User: The target is the ribonuclease P protein component from a Hydrogenedentes bacterium.

Target sequence: MPGPQAFPRHERLTRKRDFETAFKSGRRSVGSAFICYVARRESQGRKFGFAVSRKVGTAVIRNRVKRYLREFFRTHRAQIDDDTHIVVVARPAAANAGYDQCVREMRRLLGEVEVMHG

Starting nanobody, numbered sequentially: QVQLVESGGGLVQAGDSLTLSCAASGRTDNIIRDGWFRQHPGKEREFVASILWDPDFTYYADSVKGRFTISRDDVKNMVYLQMNSLKPEDTAVYYCAAEDPSVGPRRPGEYDYWGQGTQVTVSS

Computed backbone of the complex, before any changes:
């Protein structure tokens, strides 16, 4: 298993309350495949979570989208501000996105809400 | 154009139940979240409950957890708020709201469409 390149468990957004805060008070950026909700959370660390609708497709398709998002965050986490919670909502168009398209859109969306640098 | 109309409010006694309904016209597949808010006399509007369109993700204000349930009927274009074990402090005007990311930028926490409100009064 990859060591320092793995998606760290402590950077996974897992508490329902933290998702609620991101949806309730987070800044929103909107793309064709994804929507990002981004909330500053003082002293809570950088964390990433996702919601992938059944309208995106089959379990196989949804798992591929989740895998792309995990890989994006694993490889770009150093460029994302600390103490920031990011929730990504996948839209139906995500079913047709390749990994490179996912990266381009995610970089744009996180740049629009000023939490990704470099 | 999305229009939201609340109904089902009224006068009830403490401990009673009520169901609020929110009828939507012009609703599009772009709506990703529905919510209920309430406004007590002389106070700011406050969050009550919301439901993410897909997946089935619900969340509630602490003051209503365990007593209120939000639900949605996509066929009828209805959003419901089941309110059980009502208390006098639940007295407020209740508003339904919907989030549509395709309408453009919004301030954090704001929804894009709002209803006119329905009064709920709970007597002790």
């Amino acid at each position: 298993m990859p060591g320092p390149q793995a998606f760290p468990r402590h950077e996974r957004l897992t508490r329902k309350r933290d998702f609620e805060t991101a949806f309730k008070s987070g800044r929103r950026s909107v793309g064709s495949a994804f929507i990002c909700y981004v909330a500053r959370r003082e002293s809570q660390g950088r964390k990433f979570g996702f919601a992938v609708s059944r309208k995106v497709g089959t379990a196989v398709i949804r798992n591929r989208v989740k895998r792309y998002l995990r890989e994006f965050f694993r490889t770009h986490r150093a460029q994302i501000d600390d103490d920031t919670h990011i929730v990504v909502v996948a839209r139906p168009a995500a079913a047709n996105a390749g990994y490179d398209q996912c990266v381009r859109e995610m970089r744009r969306l996180l740049g629009e809400v000023e939490v990704m640098h470099g | 154009q999305v229009q939201l109309v609340e109904s089902g409010g009224g006068l009830v006694q403490a401990g009673d139940s009520l169901t609020l309904s929110c009828a939507a016209s012009g609703r599009t597949d772009n709506i990703i979240r529905d919510g209920w808010f309430r406004q007590h006399p002389g106070k700011e509007r406050e969050f009550v409950a919301s439901i993410l369109w897909d997946p089935d993700f619900t969340y509630y204000a602490d003051s209503v957890k365990g007593r209120f349930t939000i639900s949605r009927d996509d066929v009828k274009n209805m959003v419901y708020l089941q309110m059980n074990s009502l208390k006098p402090e639940d007295t407020a005007v209740y508003y339904c709201a919907a989030e549509d990311p395709s309408v453009g930028p919004r301030r954090p926490g704001e929804y894009d469409y709002w209803g006119q409100g329905t009064q709920v009064t709970v007597s002790s």

All structures and binding effects here are computed, not measured.

The first round pairs binder mutations D56R and Y59K. D56 has no steady contact, while Y59 rests against target E20 and F23. Would they be expected to raise or lower binding?

Advisor: Lower it, most likely, so the starting design remains the current lead. The variant has no reliable modelled pose. Added positive charge may suit this lysine- and arginine-rich surface poorly, but the two mutations cannot be separated.

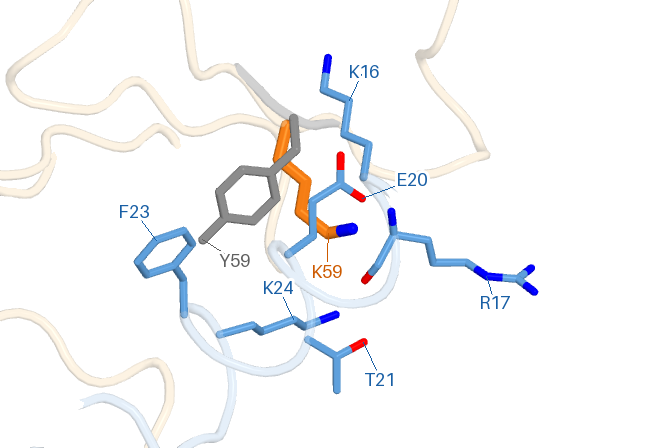
Y59K laid onto the starting pose near target E20, F23 and K24, with the old side chain gray, the new one orange and target residues blue. Only one of the repeated predictions is pictured each time, with dashes for its possible hydrogen bonds; the text counts only contacts that most of the models share.

User: Binder R33 hydrogen-bonds to the backbone of target F23, and binder P108 lies against target S25, G26 and R27. Do R33L and P108L together compromise predicted recognition?

Advisor: Yes, predicted recognition suffers, and no dependable pose emerges. Leucine cannot make the arginine's side-chain hydrogen bond, though either mutation could be responsible.

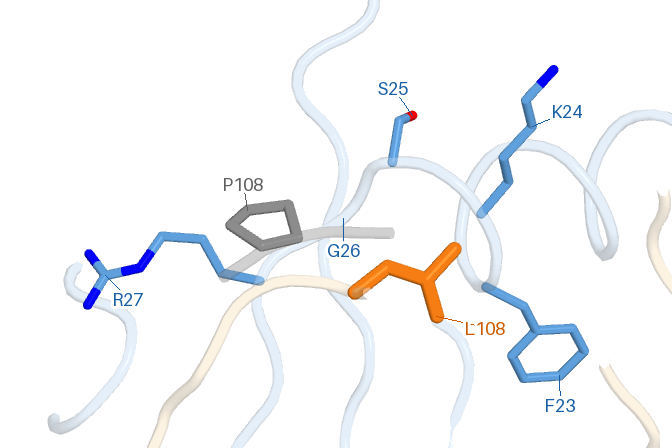
P108L beside target S25, G26 and R27.

User: Binder D54 touches target S53. In the model, does D54T tighten or loosen the complex?

Advisor: Neither; the modelled complex is about as tight, and the current lead stays. Threonine also touches target S53, so that contact apparently needs no charge.

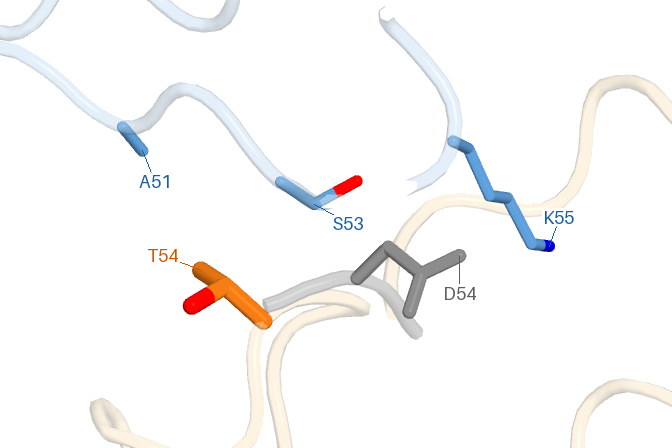
D54T near target A51, S53 and K55.

User: State how Y59R alone, replacing the binder tyrosine against target E20 and F23, alters the predicted interaction.

Advisor: The predicted interaction is diminished, with no trustworthy pose, and the mutation is dropped. Arginine could in principle pair with target E20, but the aromatic ring seems to fit better, perhaps because target K16 and K24 are nearby.

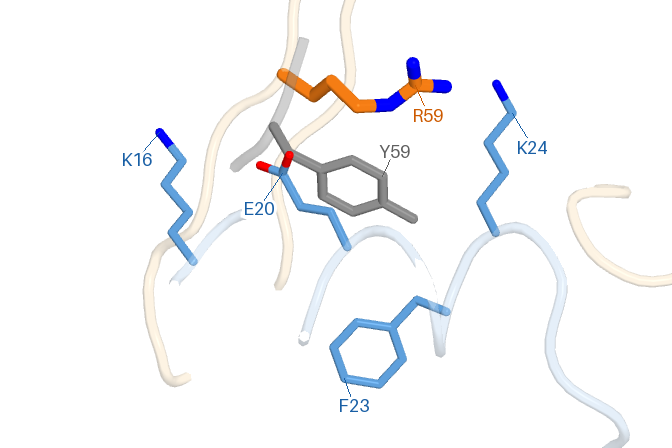
Y59R among target K16, E20, F23 and K24.

User: Binder P101, in CDR3, sits against target V30 and I35. Would P101S be expected to raise or lower binding?

Advisor: Raise it, most likely, and this variant becomes the current lead. Serine keeps only the target V30 contact. Binder Y59 gains contact with target K24, while binder G109 loses its backbone bond to that lysine. The contacts do not explain the gain, though removing proline may let the loop settle differently.

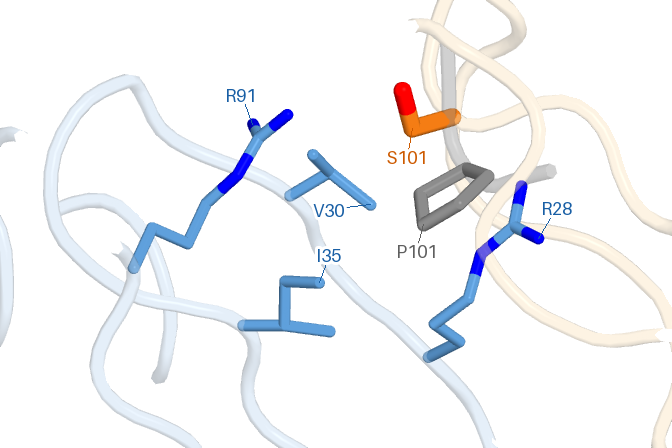
P101S near target V30 and I35.

User: Binder P105 only grazes target R28 and E112. Does P105V compromise predicted recognition?

Advisor: No, predicted recognition improves, and P105V is carried forward. Valine nestles against target E112, and binder G104 and R106 gain backbone hydrogen bonds to target V30 and R28, respectively. Replacing proline plausibly lets CDR3 line up along this target strand.

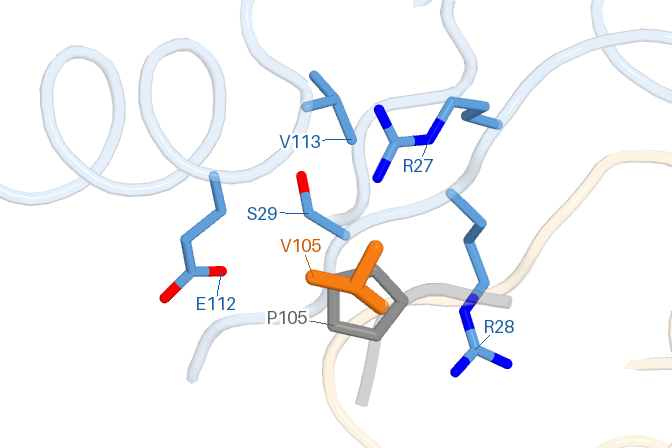
P105V near target R28, S29 and E112.

User: Binder P55, in CDR2, contacts target A51 and V89. In the model, does P55A tighten or loosen the complex?

Advisor: It tightens the modelled complex and joins the current lead. Alanine retains the target V89 contact. Binder W53 gains a backbone hydrogen bond to target K55, and binder D54 a salt bridge to target R91, although binder K65 loses one to target E20. A small, less constraining residue probably helps its neighbours find these partners.

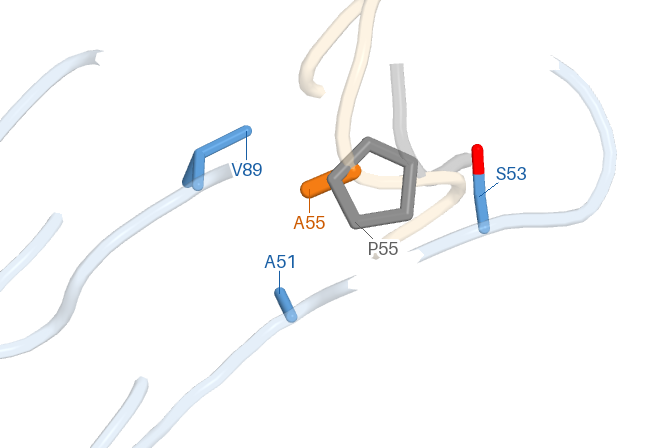
P55A near target A51, S53 and V89.

User: Binder Y59 now touches target E20, F23 and K24, and binder D100 just brushes target R28. State how Y59R with D100E alters the predicted interaction.

Advisor: The predicted interaction is greatly diminished, so neither is kept. Binder E100 makes a backbone hydrogen bond with target R28, but binder R59 loses target F23 and sits near the like charge of target K24. Since Y59R also hurts alone, it is the likelier cause.

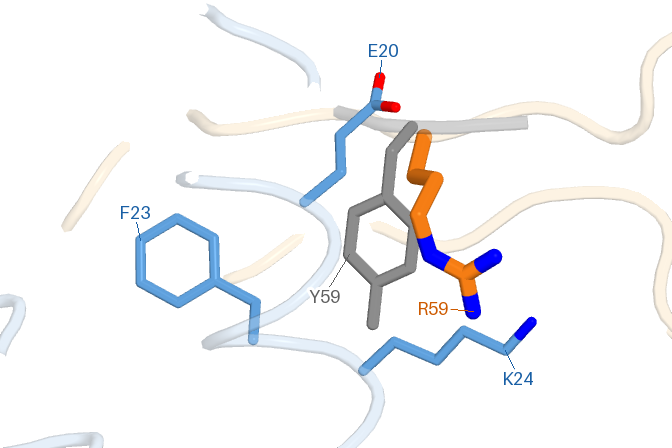
Y59R beside target E20, F23 and K24.

User: Binder R33 bonds to the backbone of target F23, and binder A55 touches target V89. Would R33V with A55L be expected to raise or lower binding?

Advisor: Lower it, most likely, and the current lead stands. Binder L55 reaches target A51 as well as V89, but binder V33 loses the hydrogen bond and hardly reaches target Y37. Both variants lacking binder R33 fare worse, which suggests that bond matters, though neither isolates it.

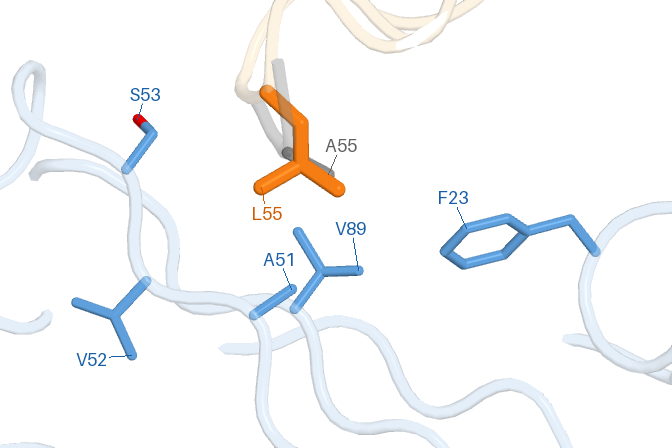
A55L near target A51 and V89.

User: Binder E99 lies against target R28 and forms a salt bridge with it. Does E99I compromise predicted recognition?

Advisor: Yes, predicted recognition is severely compromised, and E99 stays. Isoleucine still touches target R28 but cannot pair with its charge, and binder I32 loses contact with that arginine too. The salt bridge appears to be an anchor that hydrophobic contact cannot replace.

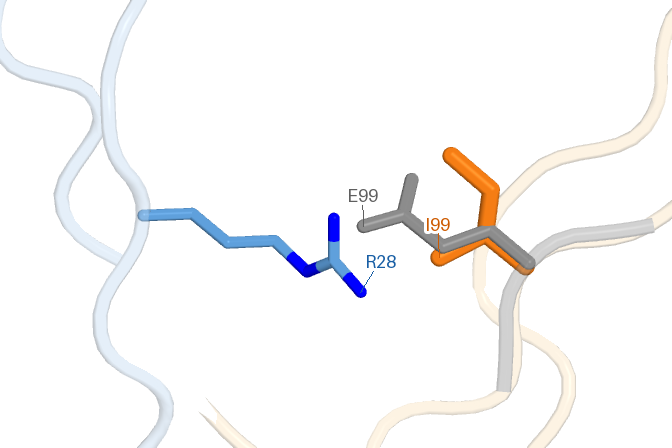
E99I beside target R28.

User: Binder D100 skims target R28, while binder R106 presses against it despite their like charges. In the model, do D100Q and R106E tighten or loosen the complex?

Advisor: They loosen the modelled complex and are discarded. Both new residues make backbone hydrogen bonds with target R28, and binder E106 still rests against it, but no new salt bridge appears. Removing the apparent repulsion is not enough here, and the contacts leave the loss unexplained.

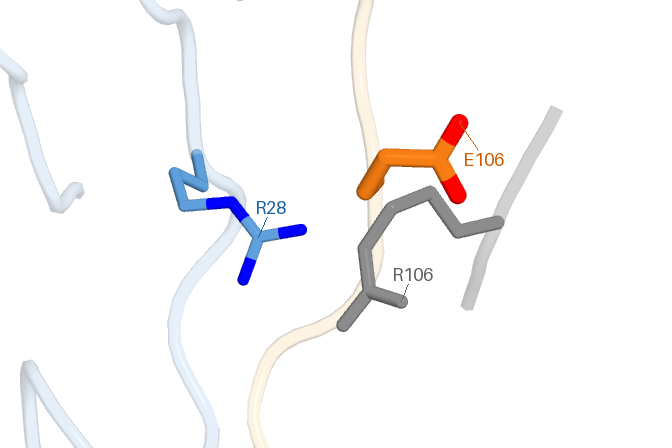
R106E beside target R28.

User: Binder G104 has no steady contact in the current lead, and binder P108 lies along target S25, G26 and R27. State how G104R with P108A alters the predicted interaction.

Advisor: The predicted interaction is enhanced, and both are carried forward. Binder R104 hydrogen-bonds with target R28 and V30 and forms a salt bridge with target E112, despite lying near target R108. Binder A108 contacts target R28 and Y37 and bonds backbone to backbone with target G26, using an amide hydrogen that proline lacks. Either mutation, or both, could account for the gain.

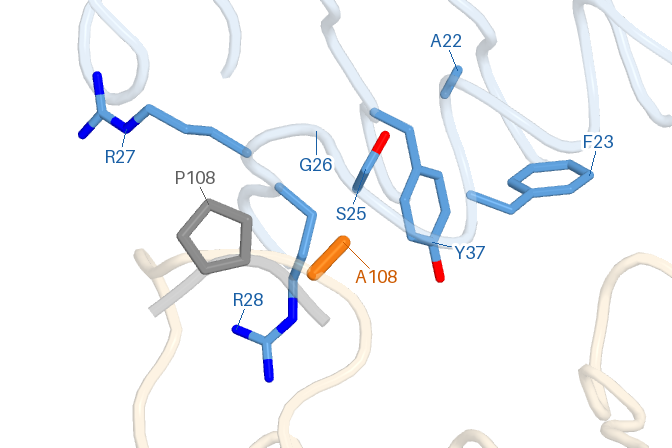
P108A near target G26, R28 and Y37.

User: Binder L52 touches target F23 and Y37. Would L52I be expected to raise or lower binding?

Advisor: Neither; predicted binding is about the same, and L52 stays. Isoleucine keeps target F23 and gives up Y37, suggesting that the second contact adds little.

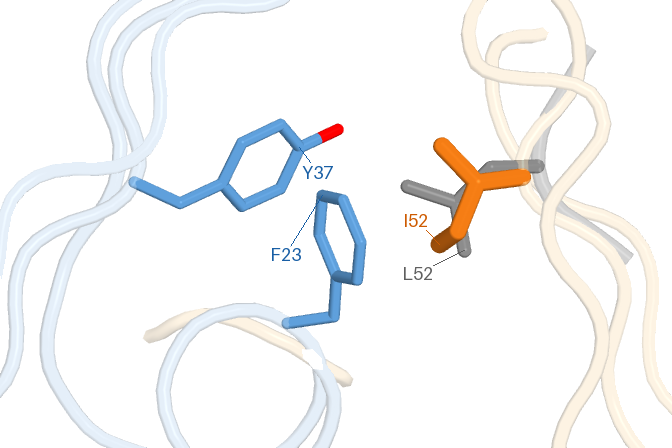
L52I near target F23 and Y37.

User: Binder D56 makes only glancing contact with target S53. Does D56E compromise predicted recognition?

Advisor: No, predicted recognition is essentially unaffected, and the current lead holds. The longer side chain reaches target S53 and K55 but forms no salt bridge, which may be why it brings no clear benefit.

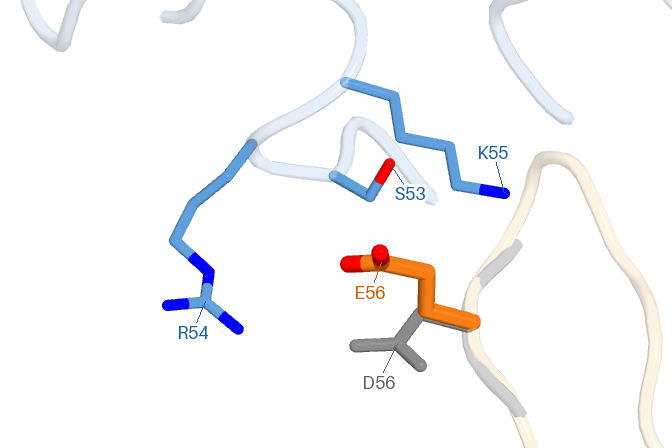
D56E near target S53 and K55.

User: With binder L52 against target F23 and Y37, and binder D56 grazing target S53, do L52I and D56E together tighten or loosen the modelled complex?

Advisor: Neither; it is about as tight, so the pair is not adopted. Each makes the contacts it makes alone, with no sign of cooperation.

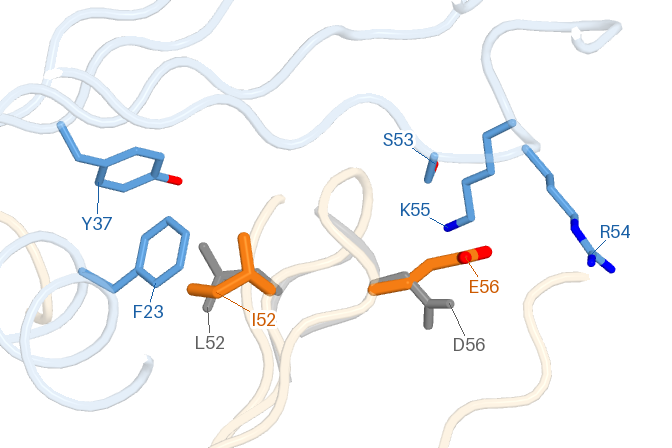
L52I and D56E near target F23, Y37, S53 and K55.

User: Binder W53 makes a backbone hydrogen bond with target K55. State how W53V alters the predicted interaction.

Advisor: It leaves the predicted interaction about the same, and W53 stays. Valine preserves the bond, although binder L52 loses target Y37. The backbone seems to matter more here than the large ring.

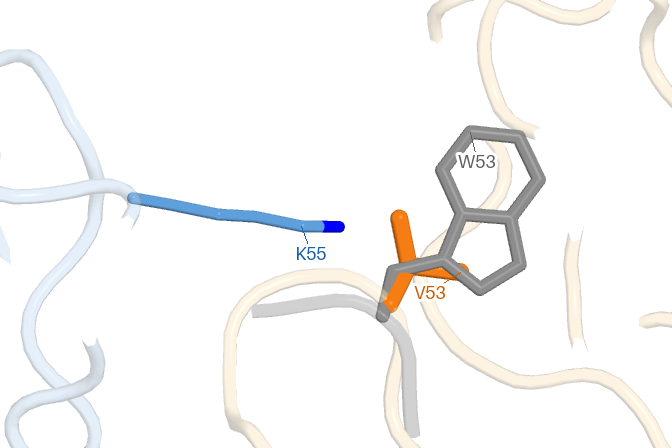
W53V beside target K55.

User: Which design is best overall, and what does this target want from a binder?

Advisor: The best carries P101S, P105V, P55A, G104R and P108A. It has a confidently modelled interface and is predicted to bind far better than the start.

Final sequence: QVQLVESGGGLVQAGDSLTLSCAASGRTDNIIRDGWFRQHPGKEREFVASILWDADFTYYADSVKGRFTISRDDVKNMVYLQMNSLKPEDTAVYYCAAEDSSVRVRRAGEYDYWGQGTQVTVSS

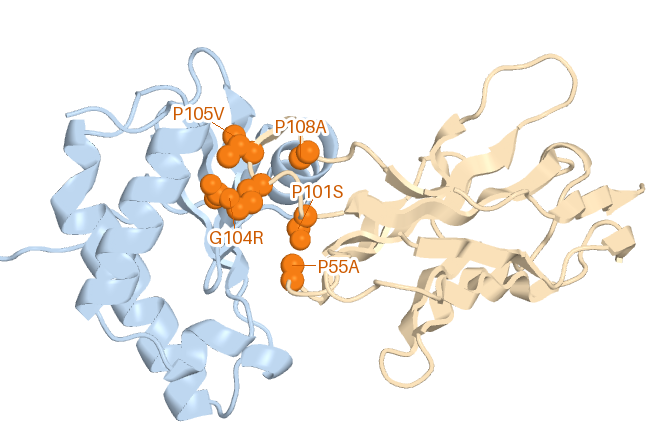
The final complex, with the target pale blue, the binder pale orange and side chains that differ from the start as orange spheres.

The predictions favor a CDR3 that hydrogen-bonds along target G26 to V30, with an acidic residue at binder 99 pairing with target R28. They favor serine at binder 101 and valine at 105 over proline, and, as a pair, arginine at 104 reaching target E112 with alanine at 108.

In CDR2, they favor tyrosine at binder 59 against target E20 and K24, and alanine at 55 against target V89. Binder 52 accepts leucine or isoleucine against target F23, and binder 53 and 56 tolerate some variation. Binder F57 also covers target F19 and F23, but is never varied.

The predictions argue against a hydrophobic replacement for binder E99 or a positive charge at binder 59 and, less firmly, against giving up binder R33 and its bond to the target backbone.